Fitting a nanobody to stringent starvation protein B

The surface this nanobody covers on stringent starvation protein B, from Alphaproteobacteria, consists mostly of beta strands, bordered by loops and a little helix. It offers aromatic and aliphatic side chains, some charged groups, and backbone available for hydrogen bonding. Every structure and binding outcome here comes from a prediction of the interface, not a measurement.

The target sequence, possibly a single domain: MQNDNNKPIINYDSLTIQAMRNLVKNVLDDVSRNGLPNKHHFYITFITNYENVEIPKDIKSNYPDEMTIVIENSFWDLLVQENNFSLKLSFDGIKKILIIPFNSLIAFSDPYANFHLKFPKLDYNETEKLNSKSTDKINIVNIKDFKKDK

The starting nanobody, 126 residues long: QVQLVESGGGLVQPGGSLRLSCVASGFTFSSSSIYEDGWFRQAPGKEREGLSRIYNAPQSYTSYSDSVKGRFTISRDNAKNTVYLQMNSLKPEDTAVYYCARMDLSSGFIPYYTYWGQGTQVTVSS

The predicted pose of the binder on its target:
Amino acid sequence: MQNDNNKPIINYDSLTIQAMRNLVKNVLDDVSRNGLPNKHHFYITFITNYENVEIPKDIKSNYPDEMTIVIENSFWDLLVQENNFSLKLSFDGIKKILIIPFNSLIAFSDPYANFHLKFPKLDYNETEKLNSKSTDKINIVNIKDFKKDK
Amino acid sequence: QVQLVESGGGLVQPGGSLRLSCVASGFTFSSSSIYEDGWFRQAPGKEREGLSRIYNAPQSYTSYSDSVKGRFTISRDNAKNTVYLQMNSLKPEDTAVYYCARMDLSSGFIPYYTYWGQGTQVTVSS
Repeated sequence: MQNDNNKPIINYDSLTIQAMRNLVKNVLDDVSRNGLPNKHHFYITFITNYENVEIPKDIKSNYPDEMTIVIENSFWDLLVQENNFSLKLSFDGIKKILIIPFNSLIAFSDPYANFHLKFPKLDYNETEKLNSKSTDKINIVNIKDFKKDK
Repeated sequence: QVQLVESGGGLVQPGGSLRLSCVASGFTFSSSSIYEDGWFRQAPGKEREGLSRIYNAPQSYTSYSDSVKGRFTISRDNAKNTVYLQMNSLKPEDTAVYYCARMDLSSGFIPYYTYWGQGTQVTVSS
């Protein structure tokens, strides 16, 4: 029978990526309840045309593929749900709501902690089989990126 | 080619004011271009210190270090591709070379300041 041994029993690459998305969920959930610790700020990059992303239309027009947001002093109503988070950010002095699925994330960074994650873009039209081709295409957290800046 | 150029430094007495300018050139804006600009300083024998940051995308925010909060104000003029640092109530401890820097936040790169000006000297002395 063809391809019976072509599939790993445990897909650690997929599990690791999901664990890292869940890490970001847990960080944001803690911030939503306890506030952002002093000196920390986050840069979050996501695919703007990803399924279930909700952002203002004028912002979507200017950022049709990707957008990076900053979470520091000017964010409100951070709410973490099973598959997404939502918050308000200021755009030209006007608070606007964003809804961002965790699966739409392509990067998360906390420079104060020297902590940086990069995720592969999920392309549902060209999704590869469960057997990944090469780890070169999966952006897994580099252990060196966990070192504190100094 | 990409360039940041600071100006506005000089000698000033304690309690005085200066306004630094940082003119950016060679950067091409696109629909996905996102930058953050920052002001830094370094006194002889000391580590470089971050002072203030300003986001240059539709999201509005600024940030200040505790050492300058309330005395320094960052602003920008996008039409002139210029970032400013208004420095008031200057102290001898503010004597340093002041640098502007730019962080490219497009495409989810690791957020480090990769573009730096050559610096402008600020001296606060009687």

Residues are numbered sequentially along each chain, not by an antibody scheme. All substitutions are in the nanobody, whose binding loops are CDR1, CDR2 and CDR3. A script chooses them, and each trial is built on and compared with the best design so far, called the reference.

Trial 1 is Q59M+S60I+Y61P+S107Y. In CDR2, Q59 and S60 hydrogen-bond to the target backbone at V70 and S90 respectively, and Y61 rests on target V70 and E72. S107, in CDR3, grazes target E66. The calculation strongly disfavors the set. No reliable binding arrangement emerges, so the cause is uncertain, although methionine and isoleucine lack the hydrogen-bonding groups they replace.

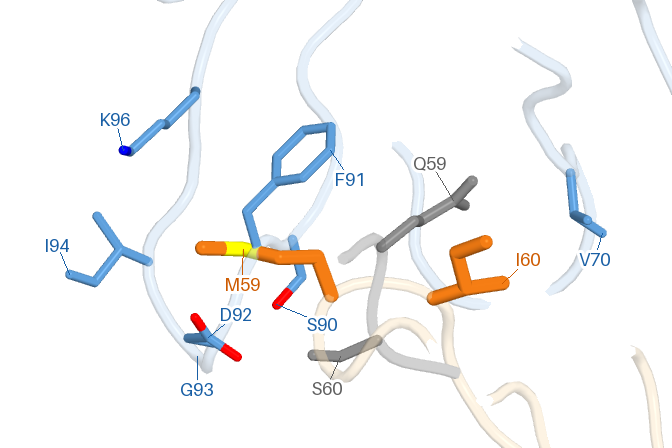
Q59M and S60I overlaid on the reference pose near target V70 and S90, with old side chains gray, new ones orange and target residues blue. Dashes in these pictures mark polar contacts in a single prediction; the text goes by what most predictions agree on, which may be fewer bonds.

Trial 2 is I34N+S60T. I34, in CDR1, lies against target Y63, M67 and T68, while S60 bonds to the backbone of target S90 and D92. The pair is predicted to strengthen binding and becomes the reference. N34 keeps only target Y63, but T60 adds hydrogen bonding to target S90, and binder F109 settles onto target H116, L117 and K118. Either gain could contribute.

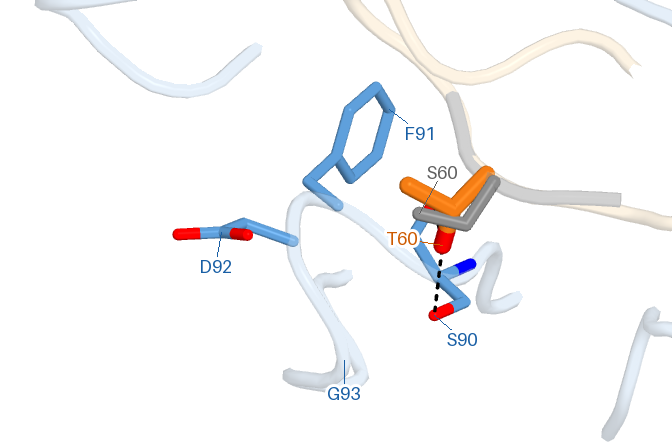
S60T beside target S90, F91, D92 and G93.

Trial 3 makes T60S+I110W. T60 bonds to target S90, and I110, in CDR3, touches target H116. Predicted binding weakens. S60 retains the backbone pairing and W110 reaches target H116 and L117, but binder F109 loses its hold on that stretch. The bulky tryptophan may displace its neighbor, though the return to serine could also matter.

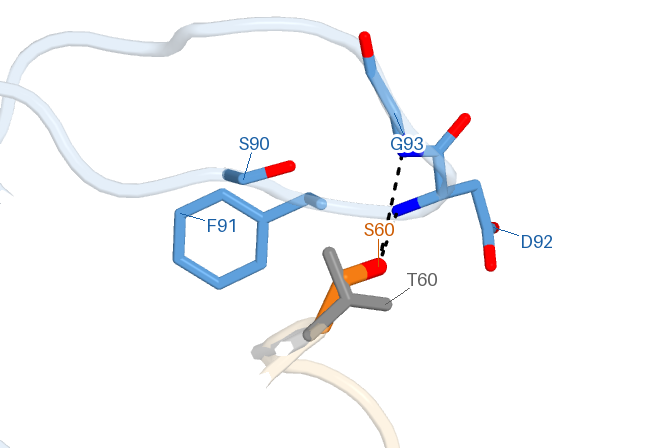
T60S with target S90 through G93.

Trial 4, T60G+P111E, replaces the same threonine and a CDR3 proline that sits against target Y43 and S109. This is predicted to weaken binding greatly, and the nanobody cannot be placed with confidence. Both substitutions may loosen their loops, and glutamate brings a charge to a spot that held a nonpolar ring.

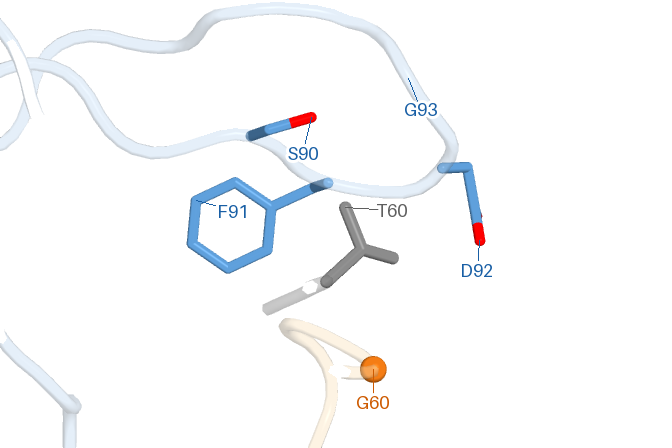
T60G near target S90 and D92.

Trial 5 is S33M+R53Q. The backbone of S33, in CDR1, bonds to target Y63. R53, in CDR2, leans on target H41 and forms a salt bridge with target E72. The calculation disfavors the pair. M33 keeps the backbone bond, but Q53 only brushes target Y43, the nanobody shifts, and its framework residue S63 also lets go of target E72. Losing the charge pairing is a plausible cause.

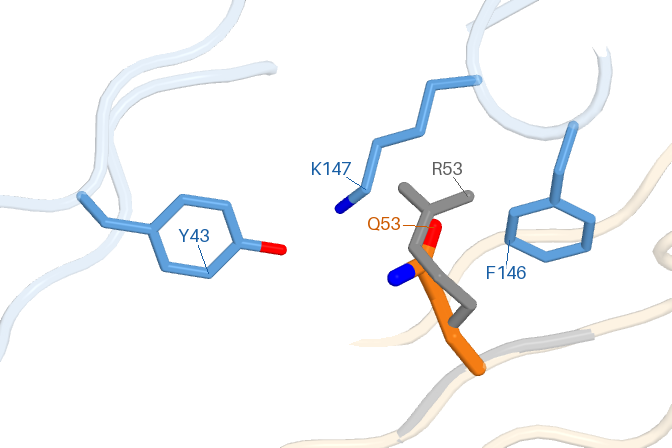
R53Q near target Y43 and F146, with the reference overlaid on the new pose.

Trial 6 combines S31F+T60A+Y61T+L105F. S31, in CDR1, meets target N62 and Y63, T60 bonds to target S90, Y61 covers target V70, and L105, in CDR3, fits against target Y43 and T68. Predicted binding falls sharply. In a shifted pose, F105 keeps its partners, but F31 loses the bond to target Y63, and A60 and T61 hardly reach the surface. A looser CDR2 may explain much of this.

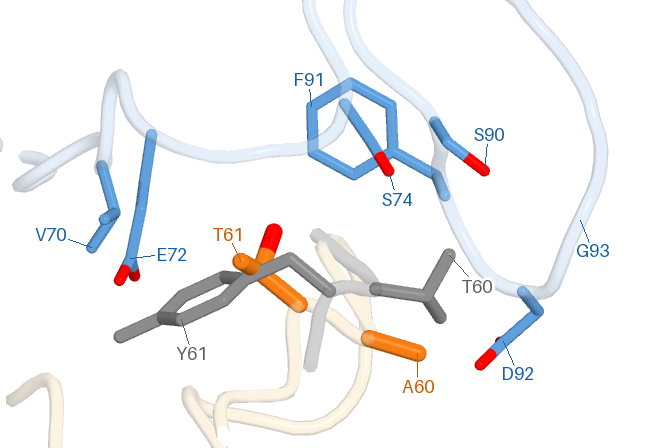
T60A and Y61T near target V70, E72 and S90.

Trial 7 is S33F+Q59L+T60N+F109Y. S33, Q59 and T60 hydrogen-bond to target Y63, V70 and S90 respectively, and F109 lies along target H116 to K118. The combination is predicted to weaken binding. The pose moves, and although N60 bonds to target S90, D92 and G93, F33 and L59 lose their hydrogen bonds and Y109 finds no lasting partner. The losses seem to outweigh the gains, with no single culprit isolated.

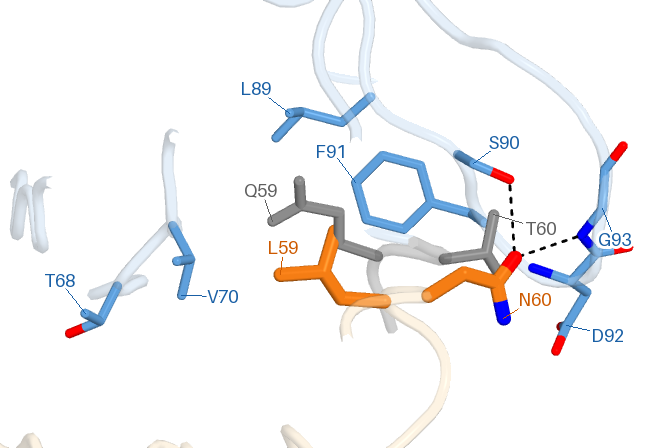
Q59L and T60N among target V70, L89, S90 and F91.

Trial 8 makes N34M+Q59L. N34 touches target Y63, while Q59 nestles among target V70, L89 and F91. Predicted binding is essentially unchanged, so the reference stays. M34 spreads across target Y63, E66, M67 and T68, and L59 keeps target L89 and F91 but gives up the backbone bond to V70. Extra packing in one loop may offset the loss in the other.

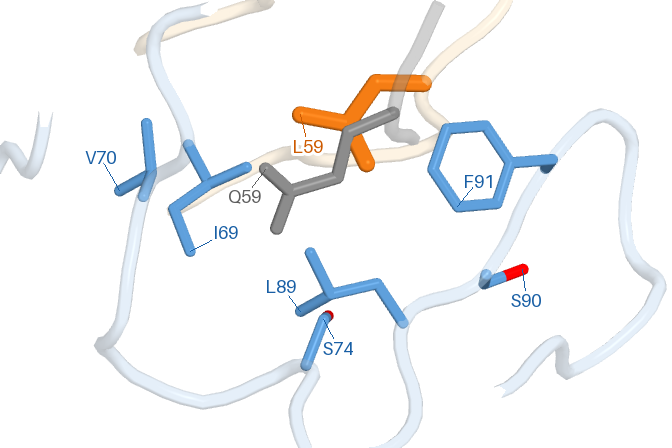
Q59L beside target V70, L89 and F91.

Trial 9 is S31Y+E36Y+L105N+I110S. S31 contacts target N62 and Y63, and E36, also in CDR1, hydrogen-bonds to target Y43. L105 lies against that same tyrosine, and I110 against target H116. The variant is heavily disfavored by the calculation and yields no trustworthy pose. Making two hydrophobic CDR3 residues polar probably costs packing, but the new tyrosines could also interfere.

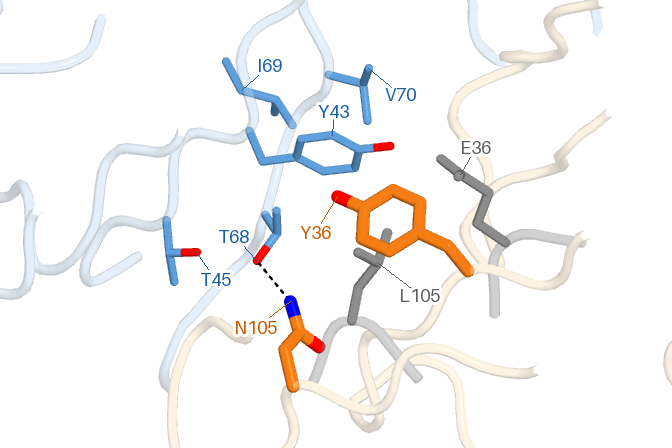
E36Y and L105N near target Y43 and T68.

Trial 10 is E36N+R53H+Y55H+Y61S. E36 bonds to target Y43 and R53 pairs with target E72. Both CDR2 tyrosines touch target V70, and Y55 also bonds to the backbone of target T68. Binding is predicted to weaken. N36 and H55 preserve their contacts, but H53 offers target E72 a hydrogen bond in place of the salt bridge, S61 scarcely reaches the target, and binder F109 loses some packing. Weaker charge pairing and thinner coverage are likely contributors.

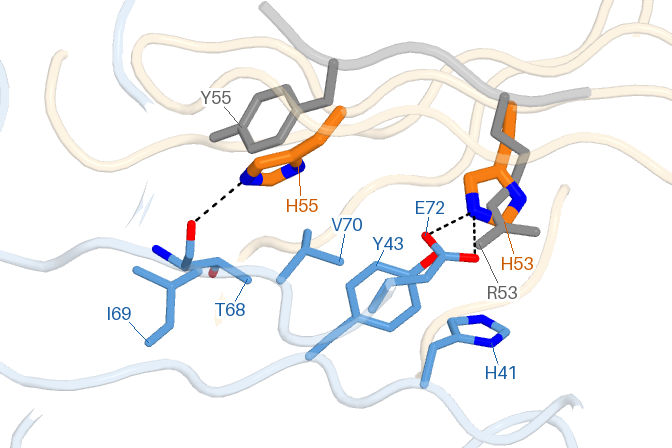
R53H and Y55H with target H41, T68, V70 and E72.

Trial 11, Y61A+I110G, changes the residues resting on target V70 and H116 respectively. The calculation disfavors it. Neither replacement holds a steady contact, the pose shifts, and binder F109 slips off target H116 and L117. Alanine and glycine are probably too small to reach these surfaces.

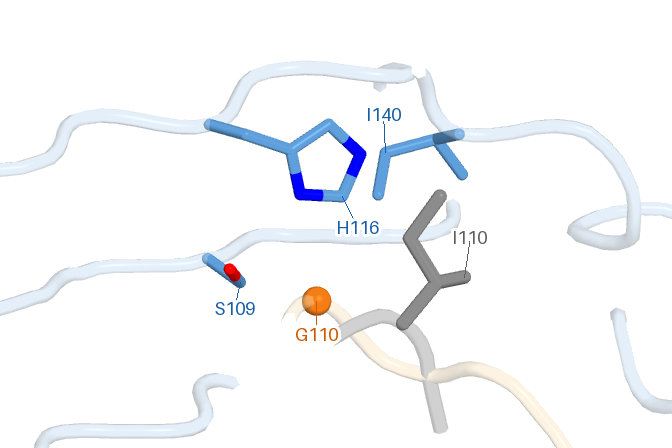
I110G near target S109, H116 and I140.

Trial 12 is S32V+T60Q+Y61N+F109N. S32, in CDR1, skims target N62 and Y63, T60 bonds to target S90, Y61 covers target V70, and F109 lies along target H116 to K118. The set is favored by the calculation and becomes the reference. V32 now sits firmly against target N62 and Y63. Q60 still bonds to target S90 and extends to D92 and the backbone of G93, while N61 bonds to target E72 and the backbone of N73. N109 has no stable contact. The new packing and polar bonds appear to outweigh the lost phenylalanine, though the credit cannot be divided.

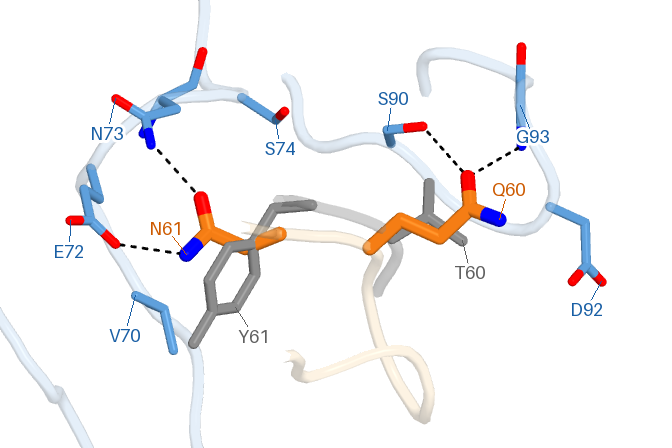
T60Q and Y61N with target E72, N73, S90, D92 and G93.

Trial 13 makes Q60G+N61A, at the residues bonded to target S90, G93, E72 and N73. It is predicted to weaken binding severely. Neither new residue stays in touch with the target, and even the backbone pairing with target S90 disappears. This suggests that side chains here help hold the CDR2 backbone in place.

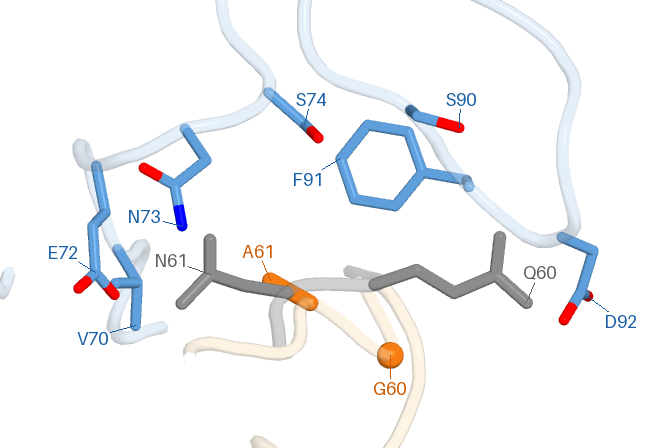
Q60G and N61A near target E72, N73 and S90.

Trial 14 is Y55N+N61Q. Y55 bonds to the backbone of target T68 and touches V70, and N61 bonds to target E72 and N73. The calculation strongly disfavors the pair. Q61 finds the target backbone at V70, N73 and S74, but N55 loses target T68, and the shifted pose costs binder S33 and Q60 some hydrogen bonding. Shortening one side chain and lengthening the other may pull the loop out of alignment.

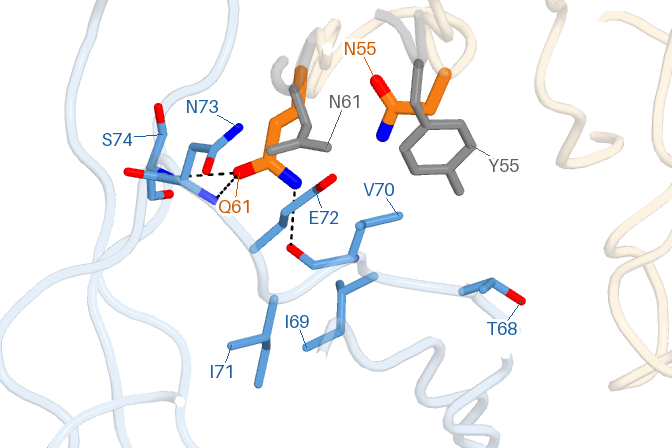
N61Q and Y55N along target T68 to S74.

Trial 15 makes S106P+Y112S in CDR3, where S106 grazes target E66 and Y112 lies against target K150. Predicted binding declines. Neither replacement keeps a regular contact, and binder S107 loses its backbone bond to target K118. The missing aromatic ring could be responsible, as could proline reshaping the loop.

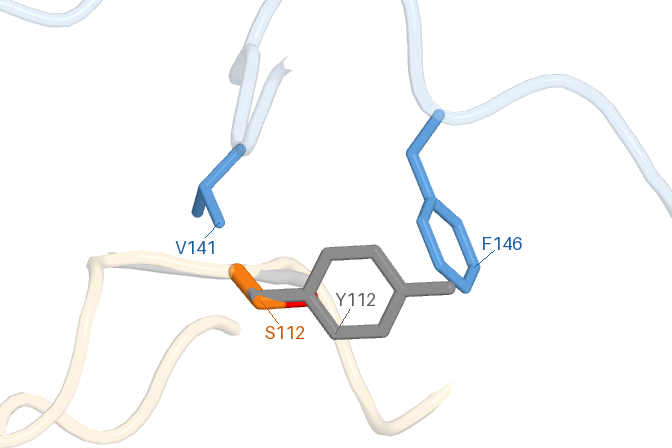
Y112S near target V141 and F146, with the reference overlaid on the new pose.

Trial 16 is N34V+M103F+I110D+P111Q. N34 bonds to the backbone of target T68, and M103, in CDR3, brushes target Y43. I110 meets target H116 and F146, while binder P111 meets target Y43, S109, P111 and H116. A large loss of binding is predicted. The nanobody adopts a different pose, in which V34 and F103 find packing but D110 and Q111 make only glancing contact. Polar side chains likely suit this ring-rich patch poorly.

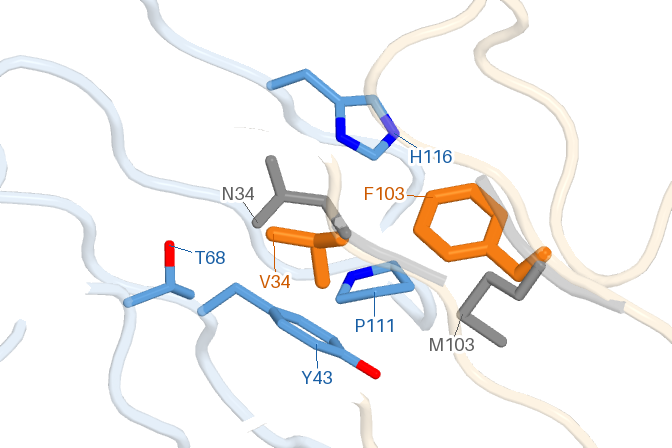
N34V and M103F near target Y43, T68 and P111, with the reference overlaid on the new pose.

Trial 17 is R53F+N61K. Both old residues engage target E72, and R53 also bonds to target H41. The pair is predicted to weaken binding greatly. K61 forms its own salt bridge with target E72, but F53 has no steady partner and binder S63 loses its bond to that glutamate. A positive charge at another position apparently cannot make up for the original network.

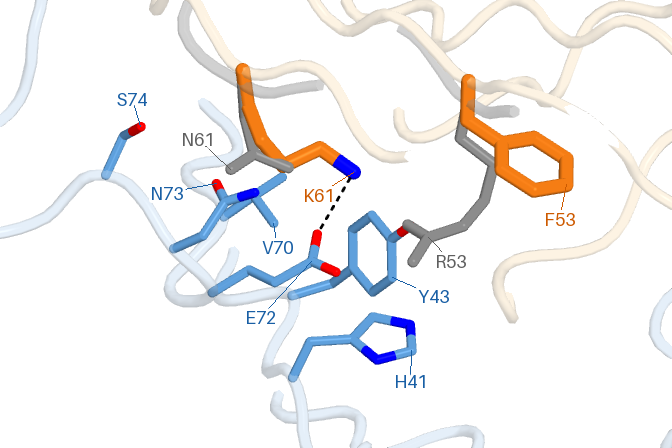
N61K and R53F with target H41, V70, E72 and N73.

The best design overall is the one from trial 12, which carries S32V+I34N+S60Q+Y61N+F109N relative to the start. It is predicted to bind far better than the starting nanobody, and its interface is modelled with confidence.

The final sequence: QVQLVESGGGLVQPGGSLRLSCVASGFTFSSVSNYEDGWFRQAPGKEREGLSRIYNAPQQNTSYSDSVKGRFTISRDNAKNTVYLQMNSLKPEDTAVYYCARMDLSSGNIPYYTYWGQGTQVTVSS

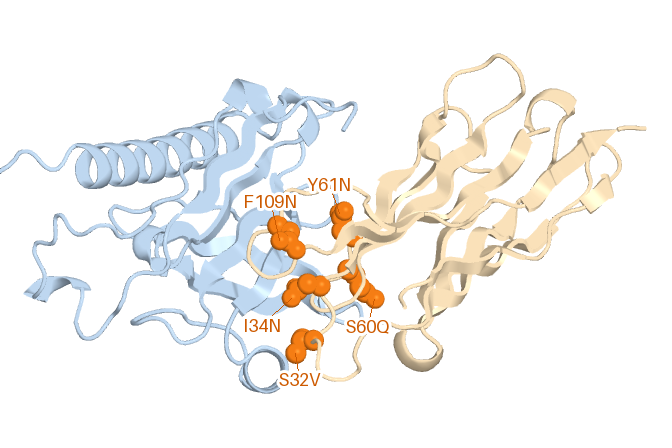
The final complex, with the target pale blue, the nanobody pale orange and side chains that differ from the start as orange spheres.

Against this target, the predictions favor a CDR2 rich in well-placed hydrogen bonds. Binder R53, N61 and framework S63 surround target E72, Y55 and Q59 reach the target backbone at T68 and V70, and Q60 pairs with target S90. Position 60 fares best with a polar side chain, threonine or glutamine in the favored designs, and position 61 with the short amide of asparagine. Every variant that replaces R53 or Y55 is disfavored.

Around that core, the predictions favor nonpolar packing: binder V32 against target N62 and Y63, binder L105 and P111 against target Y43, binder I110 against target H116 and F146, and the ring of binder Y112 against target K150. Binder E36 adds a hydrogen bond to target Y43. Position 34 looks more tolerant, and position 109 need not touch the target.

Because every trial changes several residues, these preferences are inferences. With that limit, the predictions argue against glycine or alanine at binder positions 60 and 61, polar or charged replacements at 110 and 111, and giving up the arginine at 53, even when another residue supplies its charge.